# Nanobody variants against a GNAT family N-acetyltransferase

The target was a GNAT family N-acetyltransferase from Actinomycetes. Its binding site centred on a loop near the C-terminus, with neighbouring helices and strands.

Target sequence: MTNGDQNNDGHGSTVVDAPDHNRYEIHVDGQRAGFAAYIDADNQRIFHHTVVDDQYSGRGLAGELVTAALSRTRDAGKRIVPVCSYVAKFVEKHHEFDDVVDPVTPAALEIAGAENK

Starting nanobody (VHH) sequence: EVQLVESGGGVVQPGGSLRLSCAASGFTLSSYQMYWYRQAAGIERELIAAISSAGRIVYVDSVKGRFTISRDNSENTMYLQMNSLRAEDTGLYYCARLLSPIPYGAGGYKLDLSWGQGTLVTVSS

A model of the two together, with the target as the first chain:
Amino acid sequence: MTNGDQNNDGHGSTVVDAPDHNRYEIHVDGQRAGFAAYIDADNQRIFHHTVVDDQYSGRGLAGELVTAALSRTRDAGKRIVPVCSYVAKFVEKHHEFDDVVDPVTPAALEIAGAENK
Amino acid sequence: EVQLVESGGGVVQPGGSLRLSCAASGFTLSSYQMYWYRQAAGIERELIAAISSAGRIVYVDSVKGRFTISRDNSENTMYLQMNSLRAEDTGLYYCARLLSPIPYGAGGYKLDLSWGQGTLVTVSS
Repeated sequence: MTNGDQNNDGHGSTVVDAPDHNRYEIHVDGQRAGFAAYIDADNQRIFHHTVVDDQYSGRGLAGELVTAALSRTRDAGKRIVPVCSYVAKFVEKHHEFDDVVDPVTPAALEIAGAENK
Repeated sequence: EVQLVESGGGVVQPGGSLRLSCAASGFTLSSYQMYWYRQAAGIERELIAAISSAGRIVYVDSVKGRFTISRDNSENTMYLQMNSLRAEDTGLYYCARLLSPIPYGAGGYKLDLSWGQGTLVTVSS
């Protein structure tokens, strides 16, 4: 079976890794529509901010973004710390990541707050 | 309604062991992120261990290798096994539940927790 994923883009959206900005981005027609920002600490990826621009709301982009972000985090061998409310709510409903979701701790919150200077 | 009741505290010599229990009612404990905190006299409560709904566990460095968090879903109870106790482990031990969803406000990053009453652990020779 050939693995011809994605080239047939009837969706118009793509999730890209932006490690230089510590985030995953979702792009629509070449425009950044949103992002999921993180900080890495040890083997944890702390997701602290998720944004989808209002002009793209209601299209399922936040779910697509977070699904891809968490999948790629697990594939990279990292654990998920869901500080941001969207990601926290997402993992409560979507259990496929349960084995790599770590509890949110005060230390993780301090790290997230320091990045948010 | 929603309650967390800690038990199992007591007086123990250094090097000894205690097992704390946190009995939950009014909610399913395994569906929530749960915590053990302790509070020594004159100090704010500090995290010592956490367990996610999926059973993933984190400890602070000062208790790693000595304390073990666990839970029994059939009894709706979380435990803290404390071994090799030291005088600095003396304090009031609380279990806590993370309220859901997490309110992520502009005013800062703090856990919004529902607390038990606490159980006292004294490590003294």

Numbering runs sequentially along each chain, not by an antibody scheme. All structures and effects on binding described here were predicted by computation, and none was measured in a laboratory.

In the starting model, the nanobody lay against target V101 to P106, with CDR3 reaching target L109 and A112. Each design was made from the current lead, the best variant so far, and compared with it.

## V58Y

Binder V58, in CDR2, rested against target P103. Its mutation to tyrosine was predicted to impair binding. The complex could not be modelled reliably, but a ring may be too large for the space beside the proline.

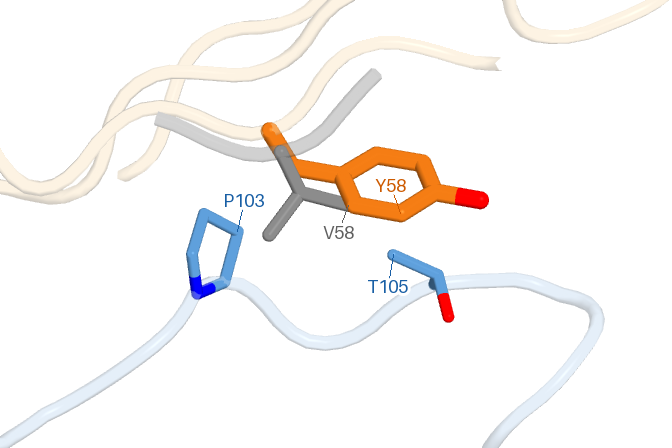
V58Y near target P103 and T105, with the old side chain gray, the new one orange and target residues blue. Dashes in these pictures mark polar contacts in a single prediction; the text goes by what most predictions agree on, which may be fewer bonds.

## Y35V

In CDR1, Y35 formed a hydrogen bond to the backbone of target V104. Valine here was predicted to impair binding and gave no dependable pose. Being short and without a hydroxyl, it presumably could not replace that bond.

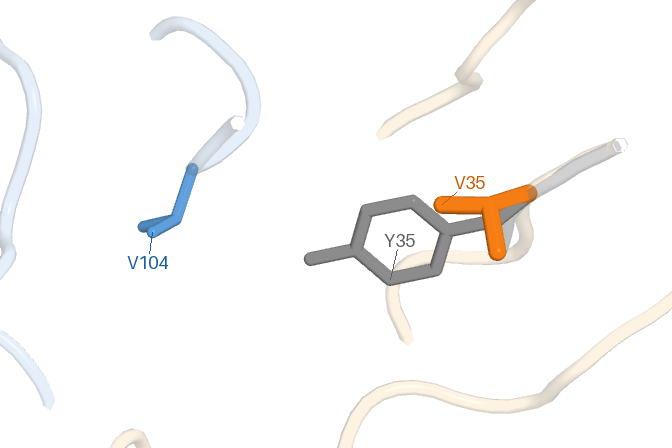
Y35V beside target V104.

## S52L + L111Y

Binder S52 in CDR2 touched target P103, while L111 in CDR3 lay against target V104, T105, P106 and L109. Together, the mutations were predicted to impair binding. The binder's placement became uncertain. Either larger side chain might have crowded the loop, and this design did not separate them.

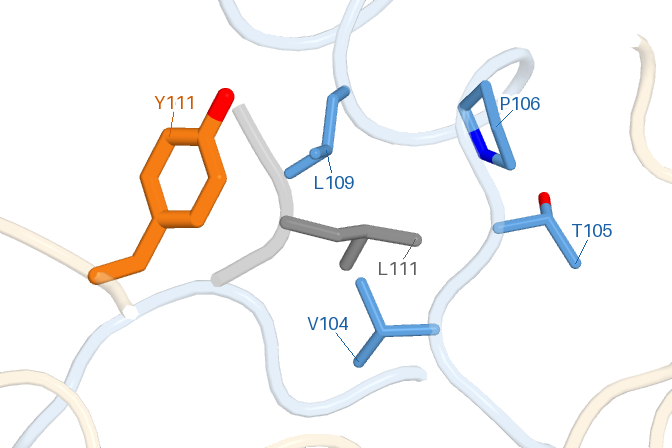
L111Y laid onto the earlier pose, with target V104, T105, P106 and L109.

## A50R

The methyl group of A50, in CDR2, sat against target P103. Arginine was predicted to impair binding, and no trustworthy arrangement emerged. A long, charged side chain probably fitted poorly into this close nonpolar contact.

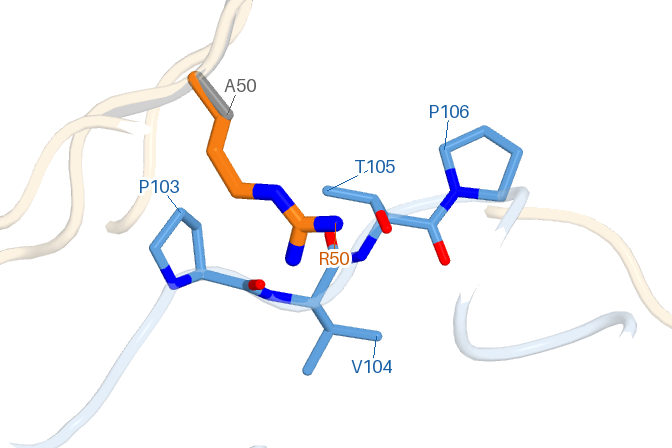
A50R superimposed on the earlier pose, with target P103 to P106.

## S52F + I102N

This design changed S52, next to target P103, and CDR3 residue I102, which only grazed target S85 and V104. The pair was predicted to impair binding. Without a reliable complex, crowding by phenylalanine and the loss of a nonpolar CDR3 side chain both remained possible causes.

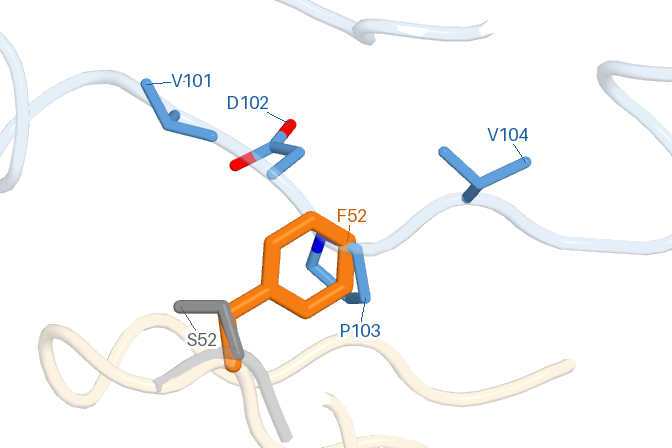
S52F placed on the earlier pose, with target V101 to V104.

## R56Y

Binder R56, in CDR2, formed a salt bridge with target D102 and contacted target V101, P103 and the like-charged R79. The mutation to tyrosine was predicted to impair binding. Its contacts could not be assigned, though a rigid ring may have suited this edge of the loop poorly.

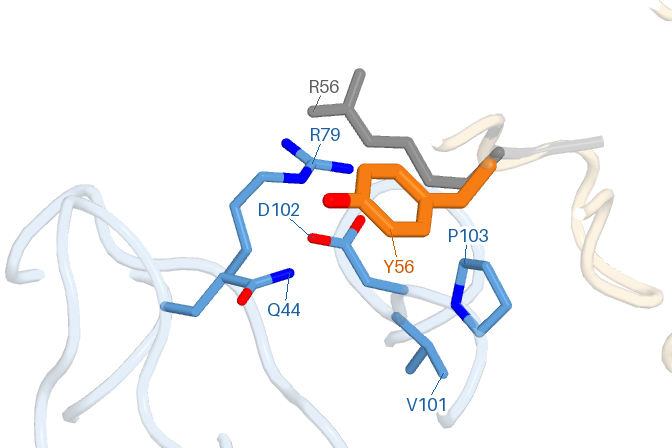
R56Y laid onto the earlier pose, with target Q44, R79 and V101 to P103.

## S100R

CDR3 residue S100 had no consistent contact with the target. Introducing arginine was predicted to impair binding, so the starting nanobody remained the current lead. No pose was well supported, and the contacts offered no explanation.

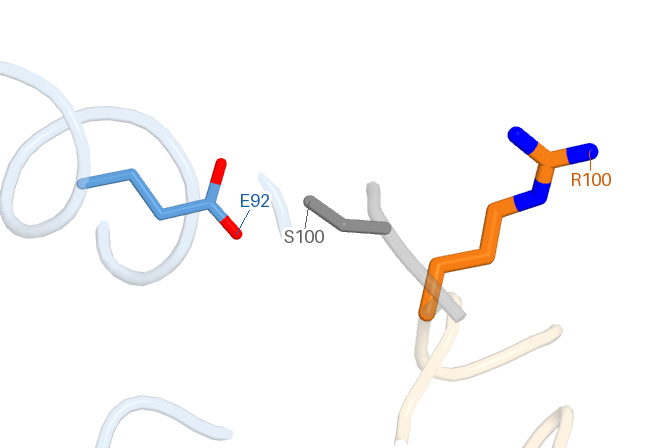
S100R overlaid on the earlier pose, with target E92.

## P101I

Binder P101, also in CDR3, likewise lacked a steady target partner. Isoleucine was predicted to improve binding greatly, and this design became the current lead.

The new side chain nestled against target V83 and V104. Elsewhere, the backbone of binder G107 gained a hydrogen bond to target N116, binder R56 shifted from target P103 toward D99 and V100, and binder Y109 lost contact with target G113. Covering the valines with a branched hydrophobic group probably drove the gain, although removing proline may also have let CDR3 settle differently.

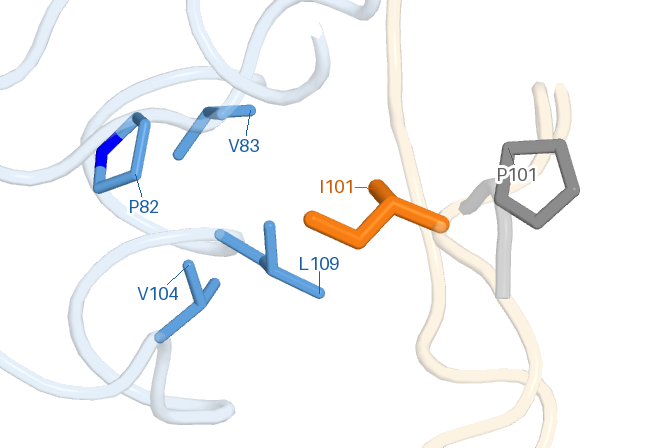
P101I, with the old binder laid onto the new pose beside target P82, V83, V104 and L109.

## A54G + R56N

In the current lead, CDR2 residue A54 touched target D98. Binder R56 lay along target D99 to V101, bonding to the D99 backbone and pairing with D102, still close to target R79. The double mutation was predicted to improve binding and was carried forward.

Binder G54 scarcely reached target D98, whereas N56 formed hydrogen bonds to the target backbone at D98, D99 and V101. Binder S52 also bonded to the target V101 backbone, and binder V58 reached target T105. Backbone bonding and relief of charge repulsion plausibly outweighed the lost salt bridge. Glycine may have eased the approach, but neither mutation was tested alone.

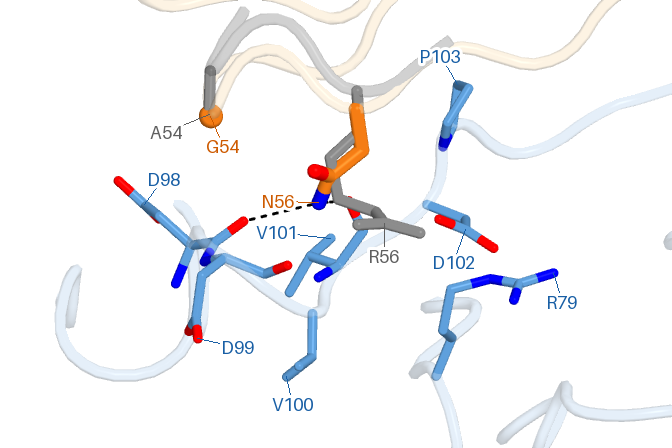
A54G + R56N with target R79 and D98 to P103.

## L111Y

Binder L111 now contacted target V104, P106 and L109. On its own, tyrosine was predicted to impair binding severely.

The ring kept those neighbours, touched target T105 and formed hydrogen bonds to the backbone of target V104 and T105. Binder I101 also reached target L109. These added contacts did not explain the loss. One possibility is that a bulkier, more polar residue strained a hydrophobic site that leucine already filled well.

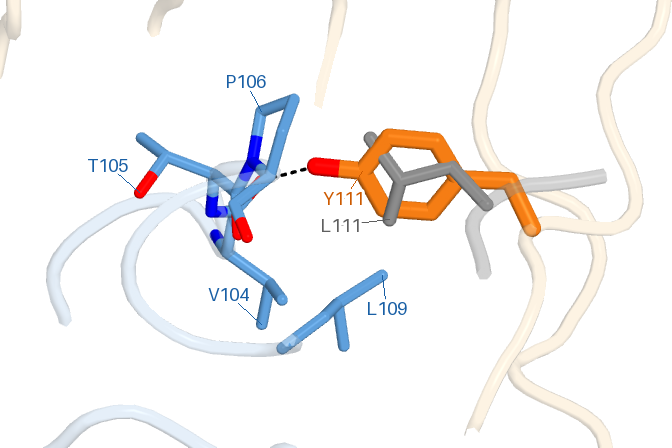
L111Y among target V104, T105, P106 and L109.

## G108E

G108, in CDR3, made only glancing contact with target G113. Glutamate was predicted to leave binding essentially unchanged and was not retained. It touched the same residue just as lightly, suggesting a peripheral position where the charge found no partner.

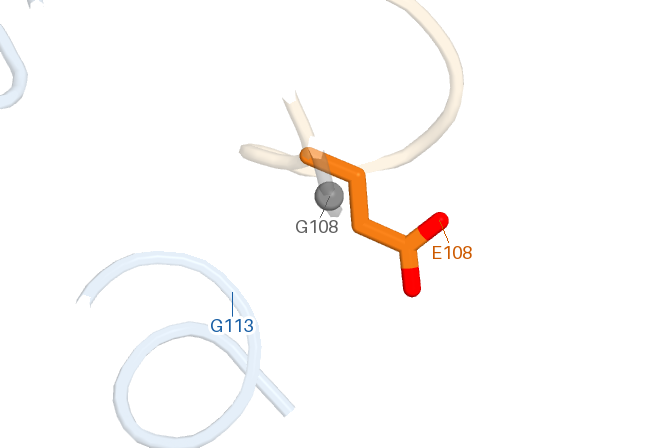
G108E next to target G113.

## S52N + N56Y

Binder S52 bonded to the target V101 backbone and touched P103, while binder N56 bonded to the backbone of target D98, D99 and V101. Changing both was predicted to impair binding.

N52 preserved the serine's contacts. Y56, however, gave up the backbone bonds and leaned on target R79, and binder V58 lost target T105. Tyrosine was the likelier cause, in line with R56Y, although a cost from S52N could not be excluded.

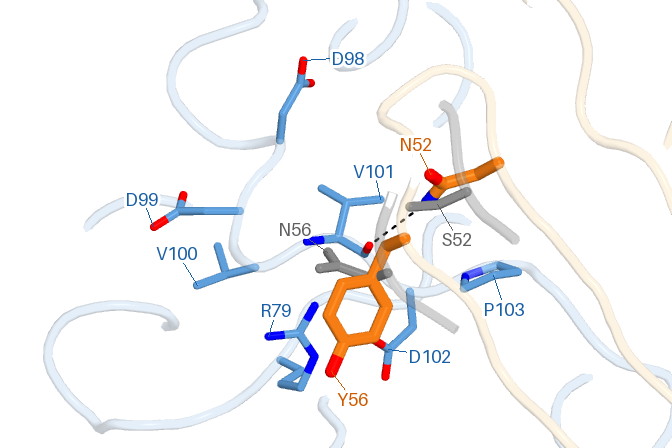
S52N + N56Y with target R79 and D98 to P103.

## S53R

S53, in CDR2, lay just within reach of target D98. Its mutation to arginine was predicted to improve binding, making this design the current lead.

R53 formed a salt bridge with target D98. Hydrogen bonds from binder N56 to the target D98 backbone and from binder Y109 to target N116 were lost. The long, positive side chain apparently gained more from its acidic partner than those bonds had provided.

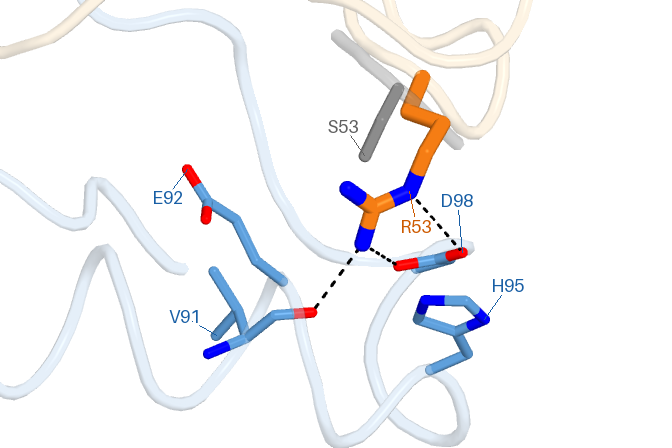
S53R with target V91, E92, H95 and D98.

## A50W

Binder A50 still sat against target P103. Tryptophan was predicted to impair binding sharply and left no credible model of the complex. Since arginine had also fared poorly here despite its different chemistry, size was the likely shared problem.

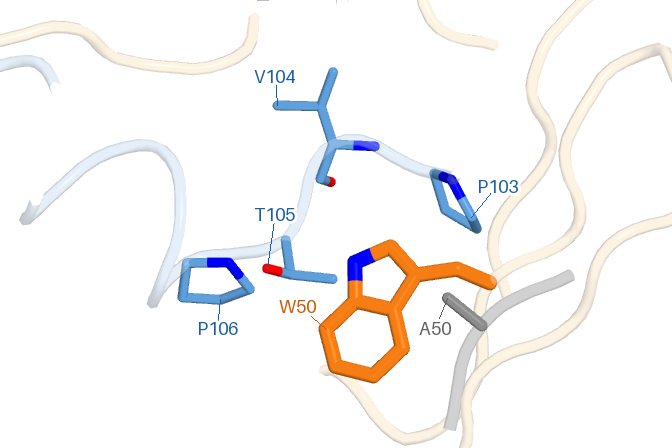
A50W beside target P103 to P106.

## A106P

In CDR3, A106 brushed target N116. With proline, predicted binding stayed about the same, and the current lead was kept. The new residue made marginal contact with target K117, while binder I101 lost target V83. This suggested that the mutated position contributed little, and that the V83 contact was not essential by itself.

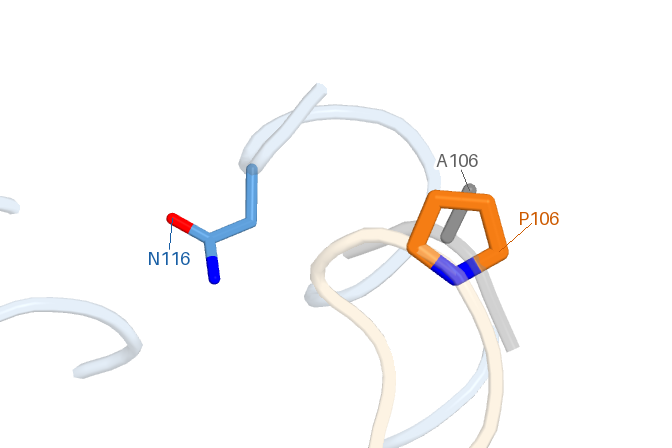
A106P near target N116.

## Final design: S53R + A54G + R56N + P101I

The best design combined these four mutations. It was predicted to bind far better than the start, with a confidently modelled interface.

Final sequence: EVQLVESGGGVVQPGGSLRLSCAASGFTLSSYQMYWYRQAAGIERELIAAISRGGNIVYVDSVKGRFTISRDNSENTMYLQMNSLRAEDTGLYYCARLLSIIPYGAGGYKLDLSWGQGTLVTVSS

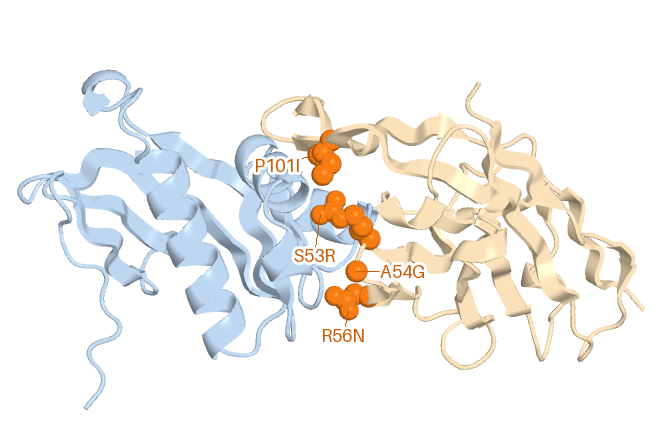
The final complex, with the target pale blue, the binder pale orange and side chains that differ from the start as orange spheres.

## What the predictions favored

The predictions favored a binder that satisfied the target loop's backbone and covered its nonpolar side chains. Binder Q33 and Y35 bonded to the backbone of target V104, while the short polar residues S52 and N56 bonded to that of target V101, with N56 also reaching target D99. Arginine at binder position 53 complemented target D98.

Nonpolar contacts needed closely matched sizes. Small A50 and compact V58 on the binder suited target P103, and framework L47 covered target T105 and P106. Branched aliphatic residues at binder positions 101 and 111 fitted the patch of target V83, V104, P106 and L109, with binder Y109 alongside.

The predictions disfavored bulk at binder position 50, tyrosine at 56, 58 or 111, valine at 35 and arginine at 100. Large residues at 52 were also suspect, though tested only alongside other mutations. The changes tried at 106 and 108 mattered little. Overall, the models favored side chains matched to the local space and chemistry, and extra contacts alone did not ensure better predicted binding.